Refining a minibinder against a nematode cathepsin F

The target is a cathepsin F, a papain-family cysteine protease, from a nematode of the order Rhabditida. Its identity is inferred from a Schistosoma mansoni ortholog, and the sequence may cover only one domain.

Target sequence: MTVQERVFIKNYSMLSTNEDIIADWIAANGPATFGMNVTKAMYSYRSGVFSPSKEDCEKHSLGSHALTFIGYGTENGQPFWLVKNSWGSQWGQNGFFKLQRGQNVCGLANTVVGPIIV

Starting binder, 68 residues: SLEDLENMTEEEFEEMIRELEKMMLKDAKKNARENGSTPSTLKVPRRNKKTGVMESYVINIKVDLDDQ

Predicted starting complex, target first:
């Protein structure tokens, strides 16, 4: 008598580098992970939409930091990503921050990965 | 993490949403005072665990400063 083993495989898909397409995917599928270069200014983020310059993204590299897109929106005309950081609830806005959306800031759109369920 | 988000209870998710509403309102009030009242939105997609259907929790805020 043979017992059939069930194997659950969680696959991941590399998403588009177009942030509008990424947002549509998240709306249809849920959160996704991404990476970006950490800037010095990010350590002191408190509120608002974090909008680093290209130069800021390049000046202080801790390497690629893995983060999670939770949602997205606009604030005072500024598109943003809602992002969950891993630096504790005392950092940022209860561990979250709003990150400029639409300009691939700090390389945020280059390595977006989302799970697909088999 | 994605795993933490996927494993969140309905109560934990509702609490997160309430905290995000507070965050959005706080920033919207600051923007209204400094830059004029402009709508702010946040969309938080989540799969409904009972039905398997994707839902989005939408927060829309417009601050009216007419309490003068």
């Amino acid at each position: 008598m043979t017992v059939q083993e069930r194997v659950f495989i969680k696959n991941y898909s590399m998403l588009s580098t177009n942030e509008d397409i990424i947002a549509d995917w998240i709306a249809a599928n849920g959160p996704a992970t991404f990476g970006m270069n950490v800037t010095k200014a990010m350590y002191s983020y408190r509120s608002g939409v974090f909008s680093p310059s290209k130069e800021d993204c390049e000046k202080h590299s801790l390497g690629s930091h893995a983060l999670t897109f939770i949602g997205y929106g606009t604030e005072n005309g500024q598109p943003f990503w809602l992002v969950k950081n891993s630096w504790g609830s005392q950092w940022g806005q209860n561990g979250f921050f709003k990150l400029q959306r639409g300009q691939n800031v700090c390389g945020l759109a280059n390595t977006v990965v989302g799970p697909i369920i088999v | 993490s994605l795993e933490d988000l996927e494993n969140m209870t309905e109560e934990e998710f509702e609490e997160m949403i309430r905290e995000l509403e507070k965050m959005m309102l706080k920033d919207a009030k600051k923007n209204a005072r400094e830059n004029g009242s402009t709508p702010s939105t946040l969309k938080v997609p989540r799969r409904n665990k009972k039905t398997g259907v994707m839902e989005s929790y939408v927060i829309n805020i417009k601050v009216d400063l007419d309490d003068q």

The site includes an exposed target strand around Tyr72, a neighbouring surface formed by Phe80, Leu82, Phe96 and Lys98, and a patch around Pro31. The binder meets these with its first strand, second helix and first helix, respectively.

All structures and outcomes here are computed, and none is measured in a laboratory. Each trial makes replacements in the best binder so far, called the reference.

Trial 1. In the binder's first strand, Leu42 rests against target Tyr72, Phe80 and Leu82, Lys43 pairs its backbone with Tyr72, and Arg47 grazes Ala28 and Asn29. Would Leu42→Phe, Lys43→Leu and Arg47→Glu be expected to raise or lower binding?

Result: Lower it, most likely. Leu43 keeps the pairing and adds target Ala27, Glu47 finds no stable partner, and Phe42 loses Tyr72. The ring may fit poorly, though its effect is not isolated.

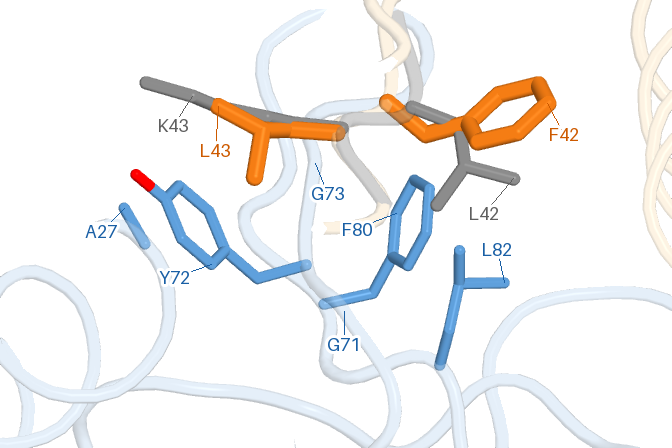
Leu42→Phe and Lys43→Leu near target Ala27, Tyr72, Phe80 and Leu82, with old side chains gray, new ones orange and target residues blue. Each close-up shows one of several predicted models, with close polar atoms joined by dashes; the discussion ignores those that don't recur across predictions.

Trial 2. Leu5, in the first helix, lies against target Pro31 and Ile70. Does Leu5→Ile help or harm predicted binding?

Result: It helps, and this becomes the reference. Ile5 touches the same residues, so the contacts do not explain the gain. Its branching close to the backbone may suit the patch better.

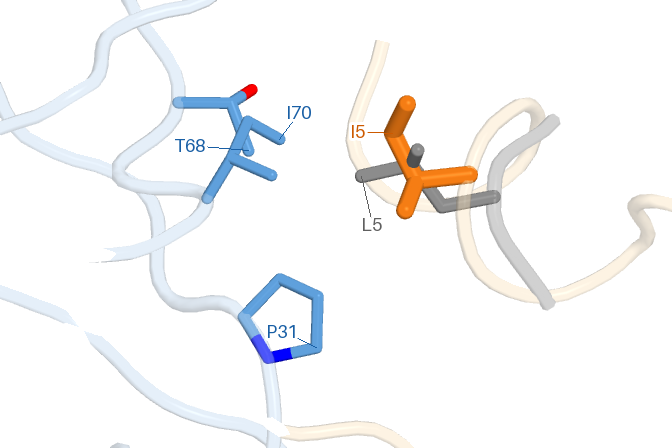
Leu5→Ile beside target Pro31, Thr68 and Ile70.

Trial 3. Leu20, in the second helix, covers target Leu82 and Phe96, while Arg47 is peripheral. Is the variant with Leu20→Asn and Arg47→Trp predicted to be better, worse or tied?

Result: Much worse. Asn20 trades both nonpolar contacts for a hydrogen bond to target Lys98, and Trp47 makes no lasting contact. A small polar group on a greasy surface is the likelier cause.

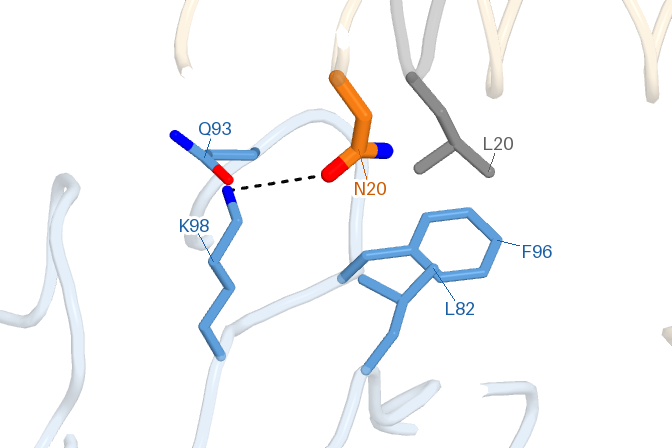
Leu20→Asn among target Leu82, Gln93, Phe96 and Lys98.

Trial 4. Lys26, in the second helix, has no regular partner, and Pro39, in the first strand, only brushes target Thr74 and Asn76. How do Lys26→Arg and Pro39→Gln affect modelled recognition of the target?

Result: Recognition improves, and both are carried forward. Arg26 hydrogen-bonds to target Gln93, and Gln39 pairs its backbone with Asn76. Unlike proline, glutamine has a backbone NH to donate, which may extend the strand pairing. Either replacement could account for the gain.

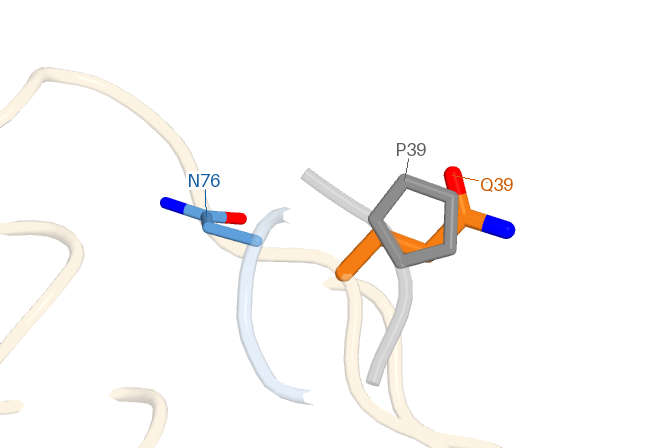
Pro39→Gln next to target Asn76.

Trial 5. Met24, in the second helix, leans on target Phe80. Does Met24→Glu improve predicted affinity?

Result: No, it drops. Glu24 forms a salt bridge with target Lys98 but gives up Phe80. The new charge pair apparently does not repay the lost cover over the ring.

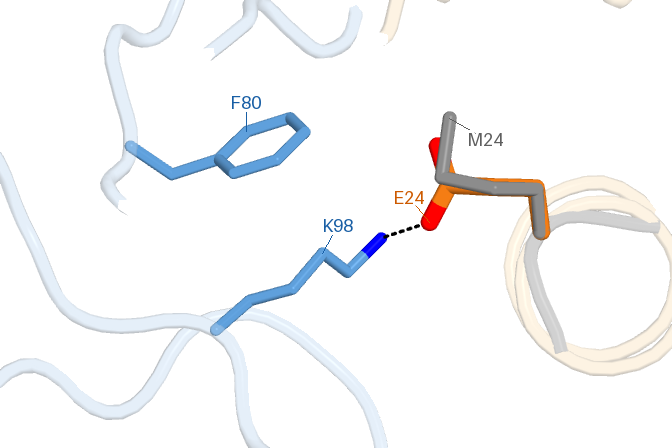
Met24→Glu near target Phe80 and Lys98.

Trial 6. Asp27, in the second helix, forms a salt bridge with target Lys98 and hydrogen-bonds to Gln93 and the Gly48 backbone, despite the nearby negative charge of Glu75. Binder Thr38 and Arg47 make only glancing contacts. Should Asp27→Tyr, Thr38→Asn and Arg47→Phe raise or lower binding?

Result: Lower it sharply, by prediction. Tyr27 lies against target Ser47, Gly48 and Glu75 with none of the aspartate's bonds, while Asn38 and Phe47 add nothing. Binder Met23 and Met24 also lose contacts, suggesting that the aspartate helps seat the helix.

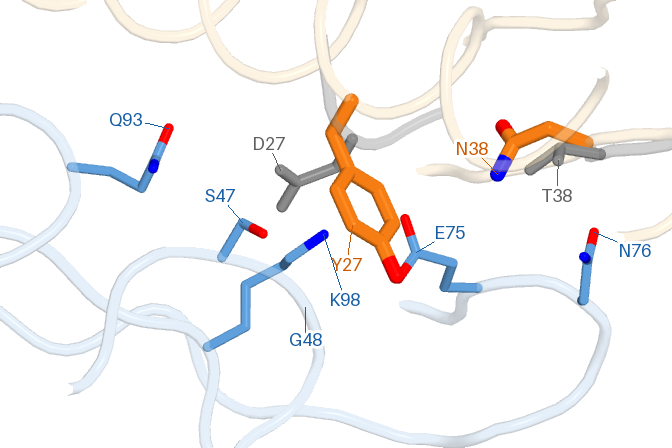
Asp27→Tyr and Thr38→Asn with target Ser47, Gly48, Glu75, Asn76, Gln93 and Lys98.

Trial 7. Glu6, in the first helix, forms a salt bridge with target Lys10. In the second helix, Glu19 skims target Asn94 and Leu20 covers Leu82 and Phe96. Are Glu6→Leu, Glu19→Leu and Leu20→Phe expected to help or harm?

Result: Neither, really, so the reference stays. Leu6 meets target Ile9, Pro31 and Pro115, Leu19 meets Asn94 and Phe96, and Phe20 adds Ile70. The extra nonpolar contact may only offset the lost salt bridge.

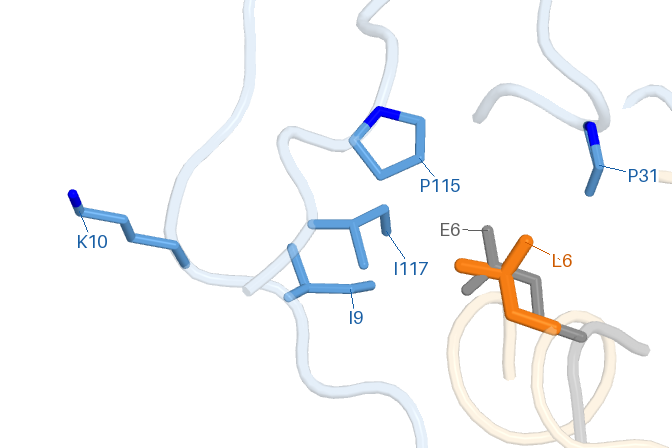
Glu6→Leu among target Ile9, Lys10, Pro31, Pro115 and Ile117.

Trial 8. Binder Ile5 touches target Pro31 and Ile70, Asn35 in the second helix just reaches Asn76, and Lys43 pairs with Tyr72. Do Ile5→Met, Asn35→Leu and Lys43→Arg make predicted binding better, worse or tied?

Result: Worse. All three keep their partners, although binder Asn31 and Ser37 lose hydrogen bonds to target Asn76. Flexible methionine may fit less snugly than isoleucine, but the cause is unresolved.

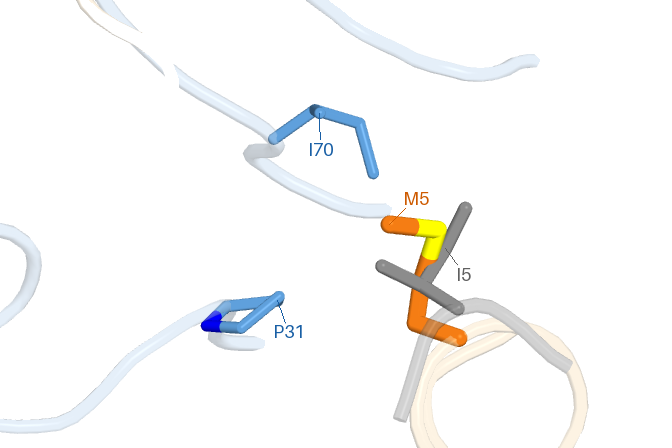
Ile5→Met beside target Pro31 and Ile70.

Trial 9. Leu2, in the first helix, contacts target Pro31, Thr33 and Pro115, and Asp27 holds its polar network around target Lys98. What do Leu2→Ile and Asp27→Leu do to computed recognition?

Result: Recognition suffers greatly. Ile2 keeps its partners and adds target Ala32, whereas Leu27 hardly reaches the target. Leucine resembles aspartate in shape, so the missing charge and hydrogen bonds are the probable cause.

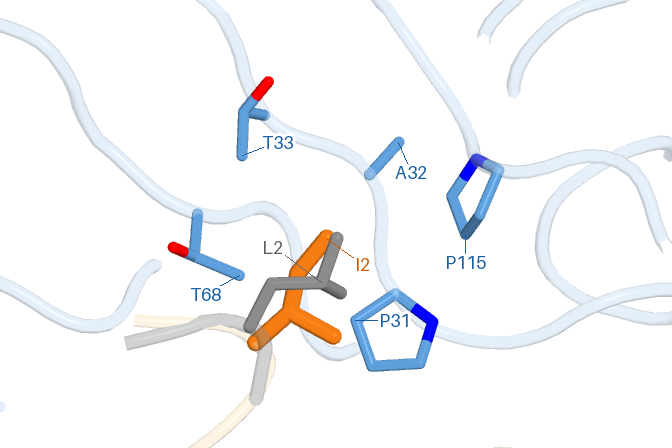
Leu2→Ile with target Pro31, Ala32, Thr33, Thr68 and Pro115.

Trial 10. Binder Leu20 sits over target Leu82 and Phe96. Does Leu20→Phe alone improve predicted affinity?

Result: No, it holds steady, and the reference is retained. Phe20 keeps both contacts and reaches target Ile70, while binder Asp27 loses its bond to Gln93. This surface seems to accept either large nonpolar side chain.

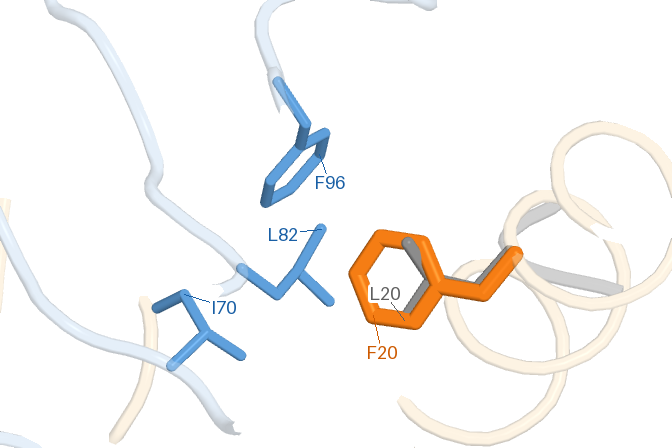
Leu20→Phe against target Ile70, Leu82 and Phe96.

Trial 11. Binder Asp27 bonds to target Gly48, Gln93 and Lys98, and Ser40, in the first strand, touches Glu75. Would Asp27→Asn and Ser40→Leu be expected to raise or lower binding?

Result: Lower it, most likely. Leu40 still touches target Glu75, but Asn27 retains only the bond to Gln93. Removing the repulsion from Glu75 apparently cannot compensate for losing the salt bridge.

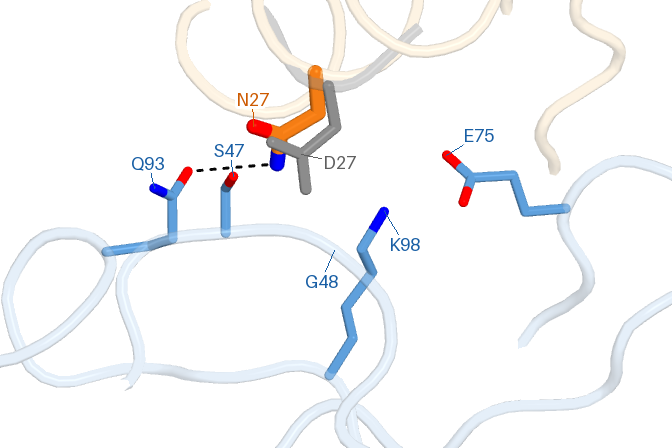
Asp27→Asn amid target Ser47, Gly48, Glu75, Gln93 and Lys98.

Trial 12. Binder Gln39 pairs with target Asn76, and Met54, in the second strand, rests on Ala28 and Asn29. Do Gln39→Pro and Met54→Ile help or harm modelled binding?

Result: They harm it. Ile54 keeps both partners, but the restored proline loses the backbone bonds to target Asn76. This fits trial 4, although neither trial tests position 39 alone.

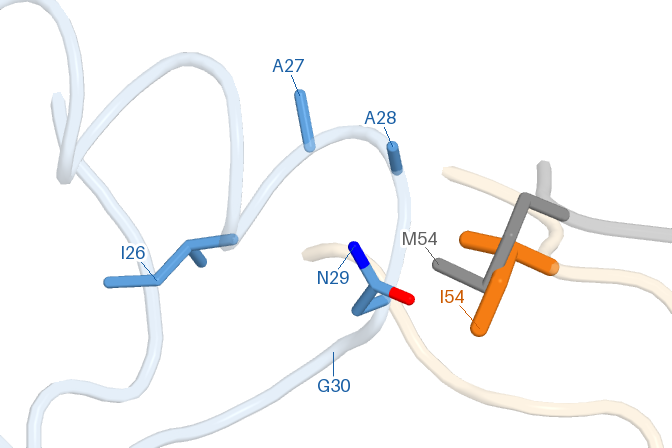
Met54→Ile beside target Ile26, Ala27, Ala28, Asn29 and Gly30.

Trial 13. Binder Glu6 and Asp27 form salt bridges with target Lys10 and Lys98, respectively. Is the variant with Glu6→Arg and Asp27→Asn predicted to be better, worse or tied?

Result: Much worse. Arg6 touches target Pro115, and Asn27 again keeps only Gln93. Both bridges disappear, though binder Glu3 picks up Lys10. The drop exceeds that of trial 11, hinting that arginine adds a cost in this largely nonpolar patch.

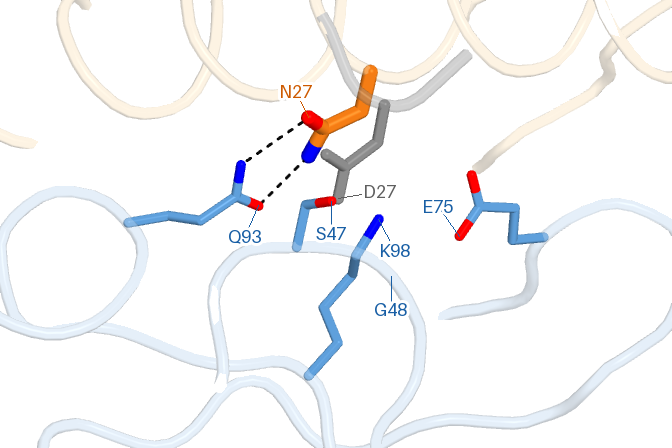
Asp27→Asn with target Ser47, Gly48, Glu75, Gln93 and Lys98.

Trial 14. In the first strand, Thr38 lies loosely by target Glu75 and Asn76, and Ser40 touches Glu75. How do Thr38→Leu and Ser40→Arg affect predicted recognition?

Result: Recognition suffers badly. Leu38 contacts target Glu75, and Arg40 forms a salt bridge with it and touches Phe80, but also approaches the positive Lys98. Binder Met23 and Met24 lose contacts, so the bulky cation may crowd the second helix away.

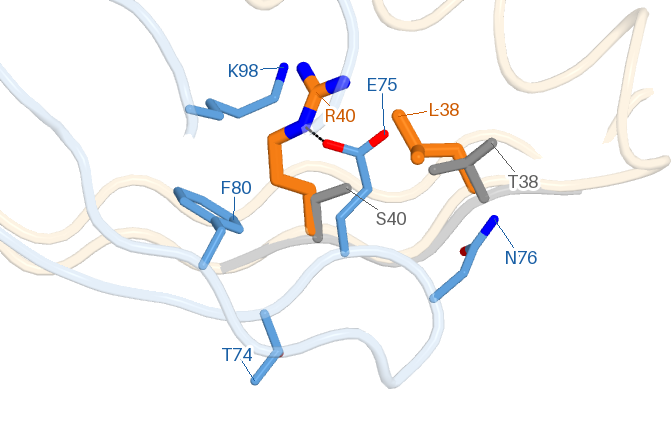
Ser40→Arg and Thr38→Leu near target Thr74, Glu75, Asn76, Phe80 and Lys98.

Trial 15. Binder Glu6 pairs with target Lys10, Glu10 in the second helix has no consistent partner, and Leu20 covers target Leu82 and Phe96. Do Glu6→Leu, Glu10→Asp and Leu20→Phe improve predicted affinity?

Result: Yes, and all three enter the reference. Leu6 nestles among target Val7, Ile9, Pro31 and Pro115, Phe20 adds Ile70, and Asp10 grazes Gln4. Binder Leu2 and Glu3 also engage target Ile9. Better seating of the first helix is plausible, but Leu6 and Phe20 only tied in trial 7, so having Asp10 or retaining Glu19 seems to matter too.

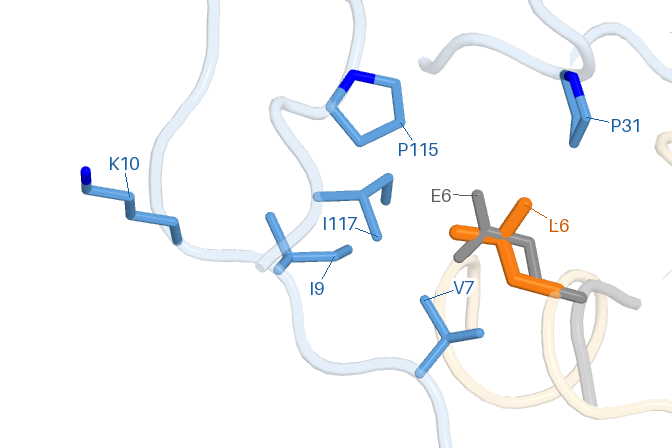
Glu6→Leu among target Val7, Ile9, Lys10, Pro31, Pro115 and Ile117.

Trial 16. Binder Lys43 lies along target Tyr72 and pairs with its backbone. Should Lys43→Glu raise or lower binding?

Result: Neither; predicted binding is about unchanged, and Lys43 stays. Glu43 preserves both interactions and adds a hydrogen bond to target Tyr72. Tolerance of a charge reversal suggests that this position works mainly through its backbone.

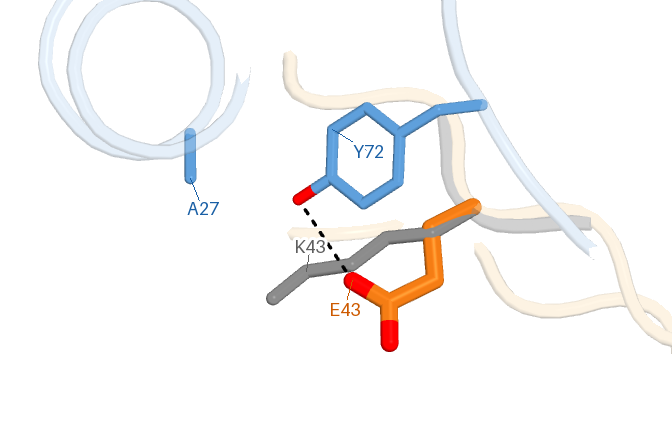
Lys43→Glu beside target Ala27 and Tyr72.

Trial 17. Binder Leu6 fills the patch by target Val7, Ile9, Pro31 and Pro115, and Leu42 sits among Tyr72, Phe80 and Leu82. Are Leu6→Ile and Leu42→Lys expected to help or harm?

Result: They harm severely. The binder can no longer be placed reliably, so its new contacts are unknown. Burying a lysine among nonpolar residues is the likelier problem, though Ile6 may contribute.

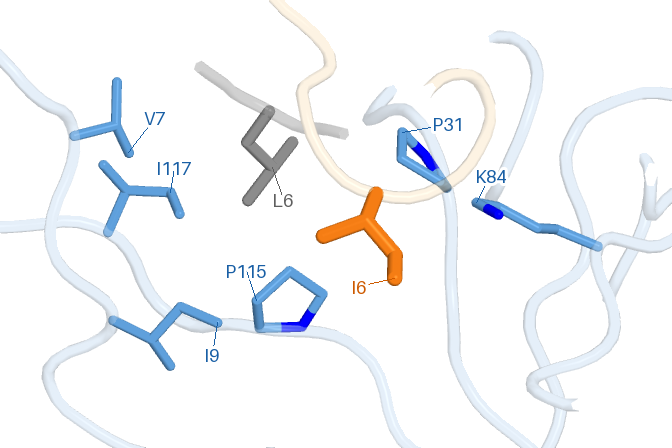
Leu6→Ile, with the variant laid onto the earlier design's pose, near target Val7, Ile9, Pro31, Lys84, Pro115 and Ile117.

Trial 18. Binder Leu42 contacts target Tyr72, Phe80 and Leu82, while Lys49, in a loop, is only just within reach of Gln4. Do Leu42→Val and Lys49→Thr leave predicted binding better, worse or tied?

Result: Worse. Val42 keeps all three partners and Thr49 remains marginal. The shorter valine may underfill a space that phenylalanine and lysine also seem to suit poorly.

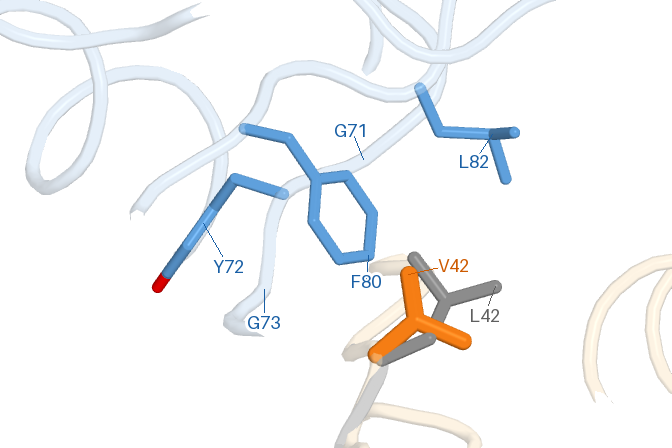
Leu42→Val with target Gly71, Tyr72, Gly73, Phe80 and Leu82.

Trial 19. Binder Leu2 rests on target Ile9, Pro31, Thr33 and Pro115, and Pro45, in the first strand, on Ile26 and Ala27. What do Leu2→Asp and Pro45→Phe do to modelled recognition?

Result: Recognition suffers. Phe45 adds target Gly71, Tyr72 and a backbone bond to Ile70, but Asp2 keeps only Thr33, and binder Glu3 loses Ile9. A charge in this nonpolar patch probably loosens the first helix, which could mask any benefit from Phe45.

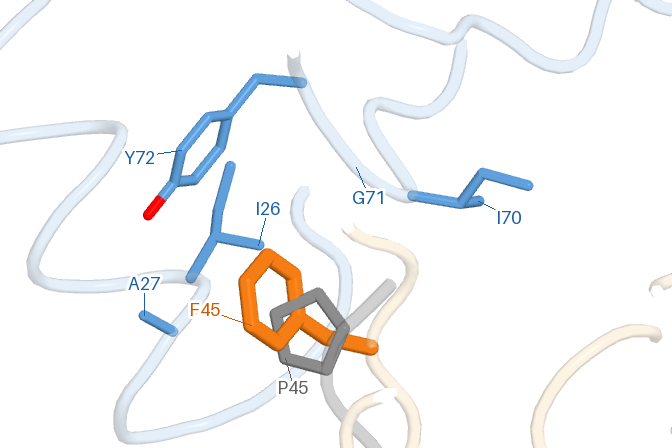
Pro45→Phe near target Ile26, Ala27, Ile70, Gly71 and Tyr72.

The best design overall comes from trial 15 and carries Leu5→Ile, Glu6→Leu, Glu10→Asp, Leu20→Phe, Lys26→Arg and Pro39→Gln. It is predicted to bind far better than the starting design, with a confidently modelled interface.

Final binder: SLEDILNMTDEEFEEMIREFEKMMLRDAKKNARENGSTQSTLKVPRRNKKTGVMESYVINIKVDLDDQ

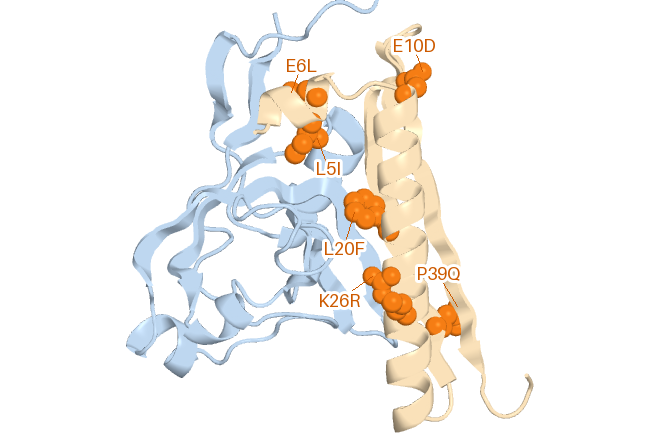
The whole final complex, with the target pale blue, the binder pale orange and side chains that differ from the start as orange spheres.

For this target, the predictions favor nonpolar side chains at binder positions 2, 5 and 6, over target Ile9, Pro31, Ile70 and Pro115. Isoleucine at 5 is the one improvement shown in isolation. In the second helix, they favor leucine or phenylalanine at 20 and methionine at 24, covering target Leu82, Phe96 and Phe80. Beside these belong Asp27, paired with target Lys98, and perhaps Arg26, reaching Gln93. Along the first strand, they favor backbone pairing from binder positions 39, 41 and 43 to target Asn76, Thr74 and Tyr72, with leucine at 42 and either charge at 43.

The predictions argue against replacing Asp27 or Leu42, putting polar or charged groups at 2, 20 or 24, and using proline at 39 or a bulky side chain at 40, though most of this evidence comes from combined replacements. A new salt bridge appears to be a poor trade here when it costs nonpolar contact.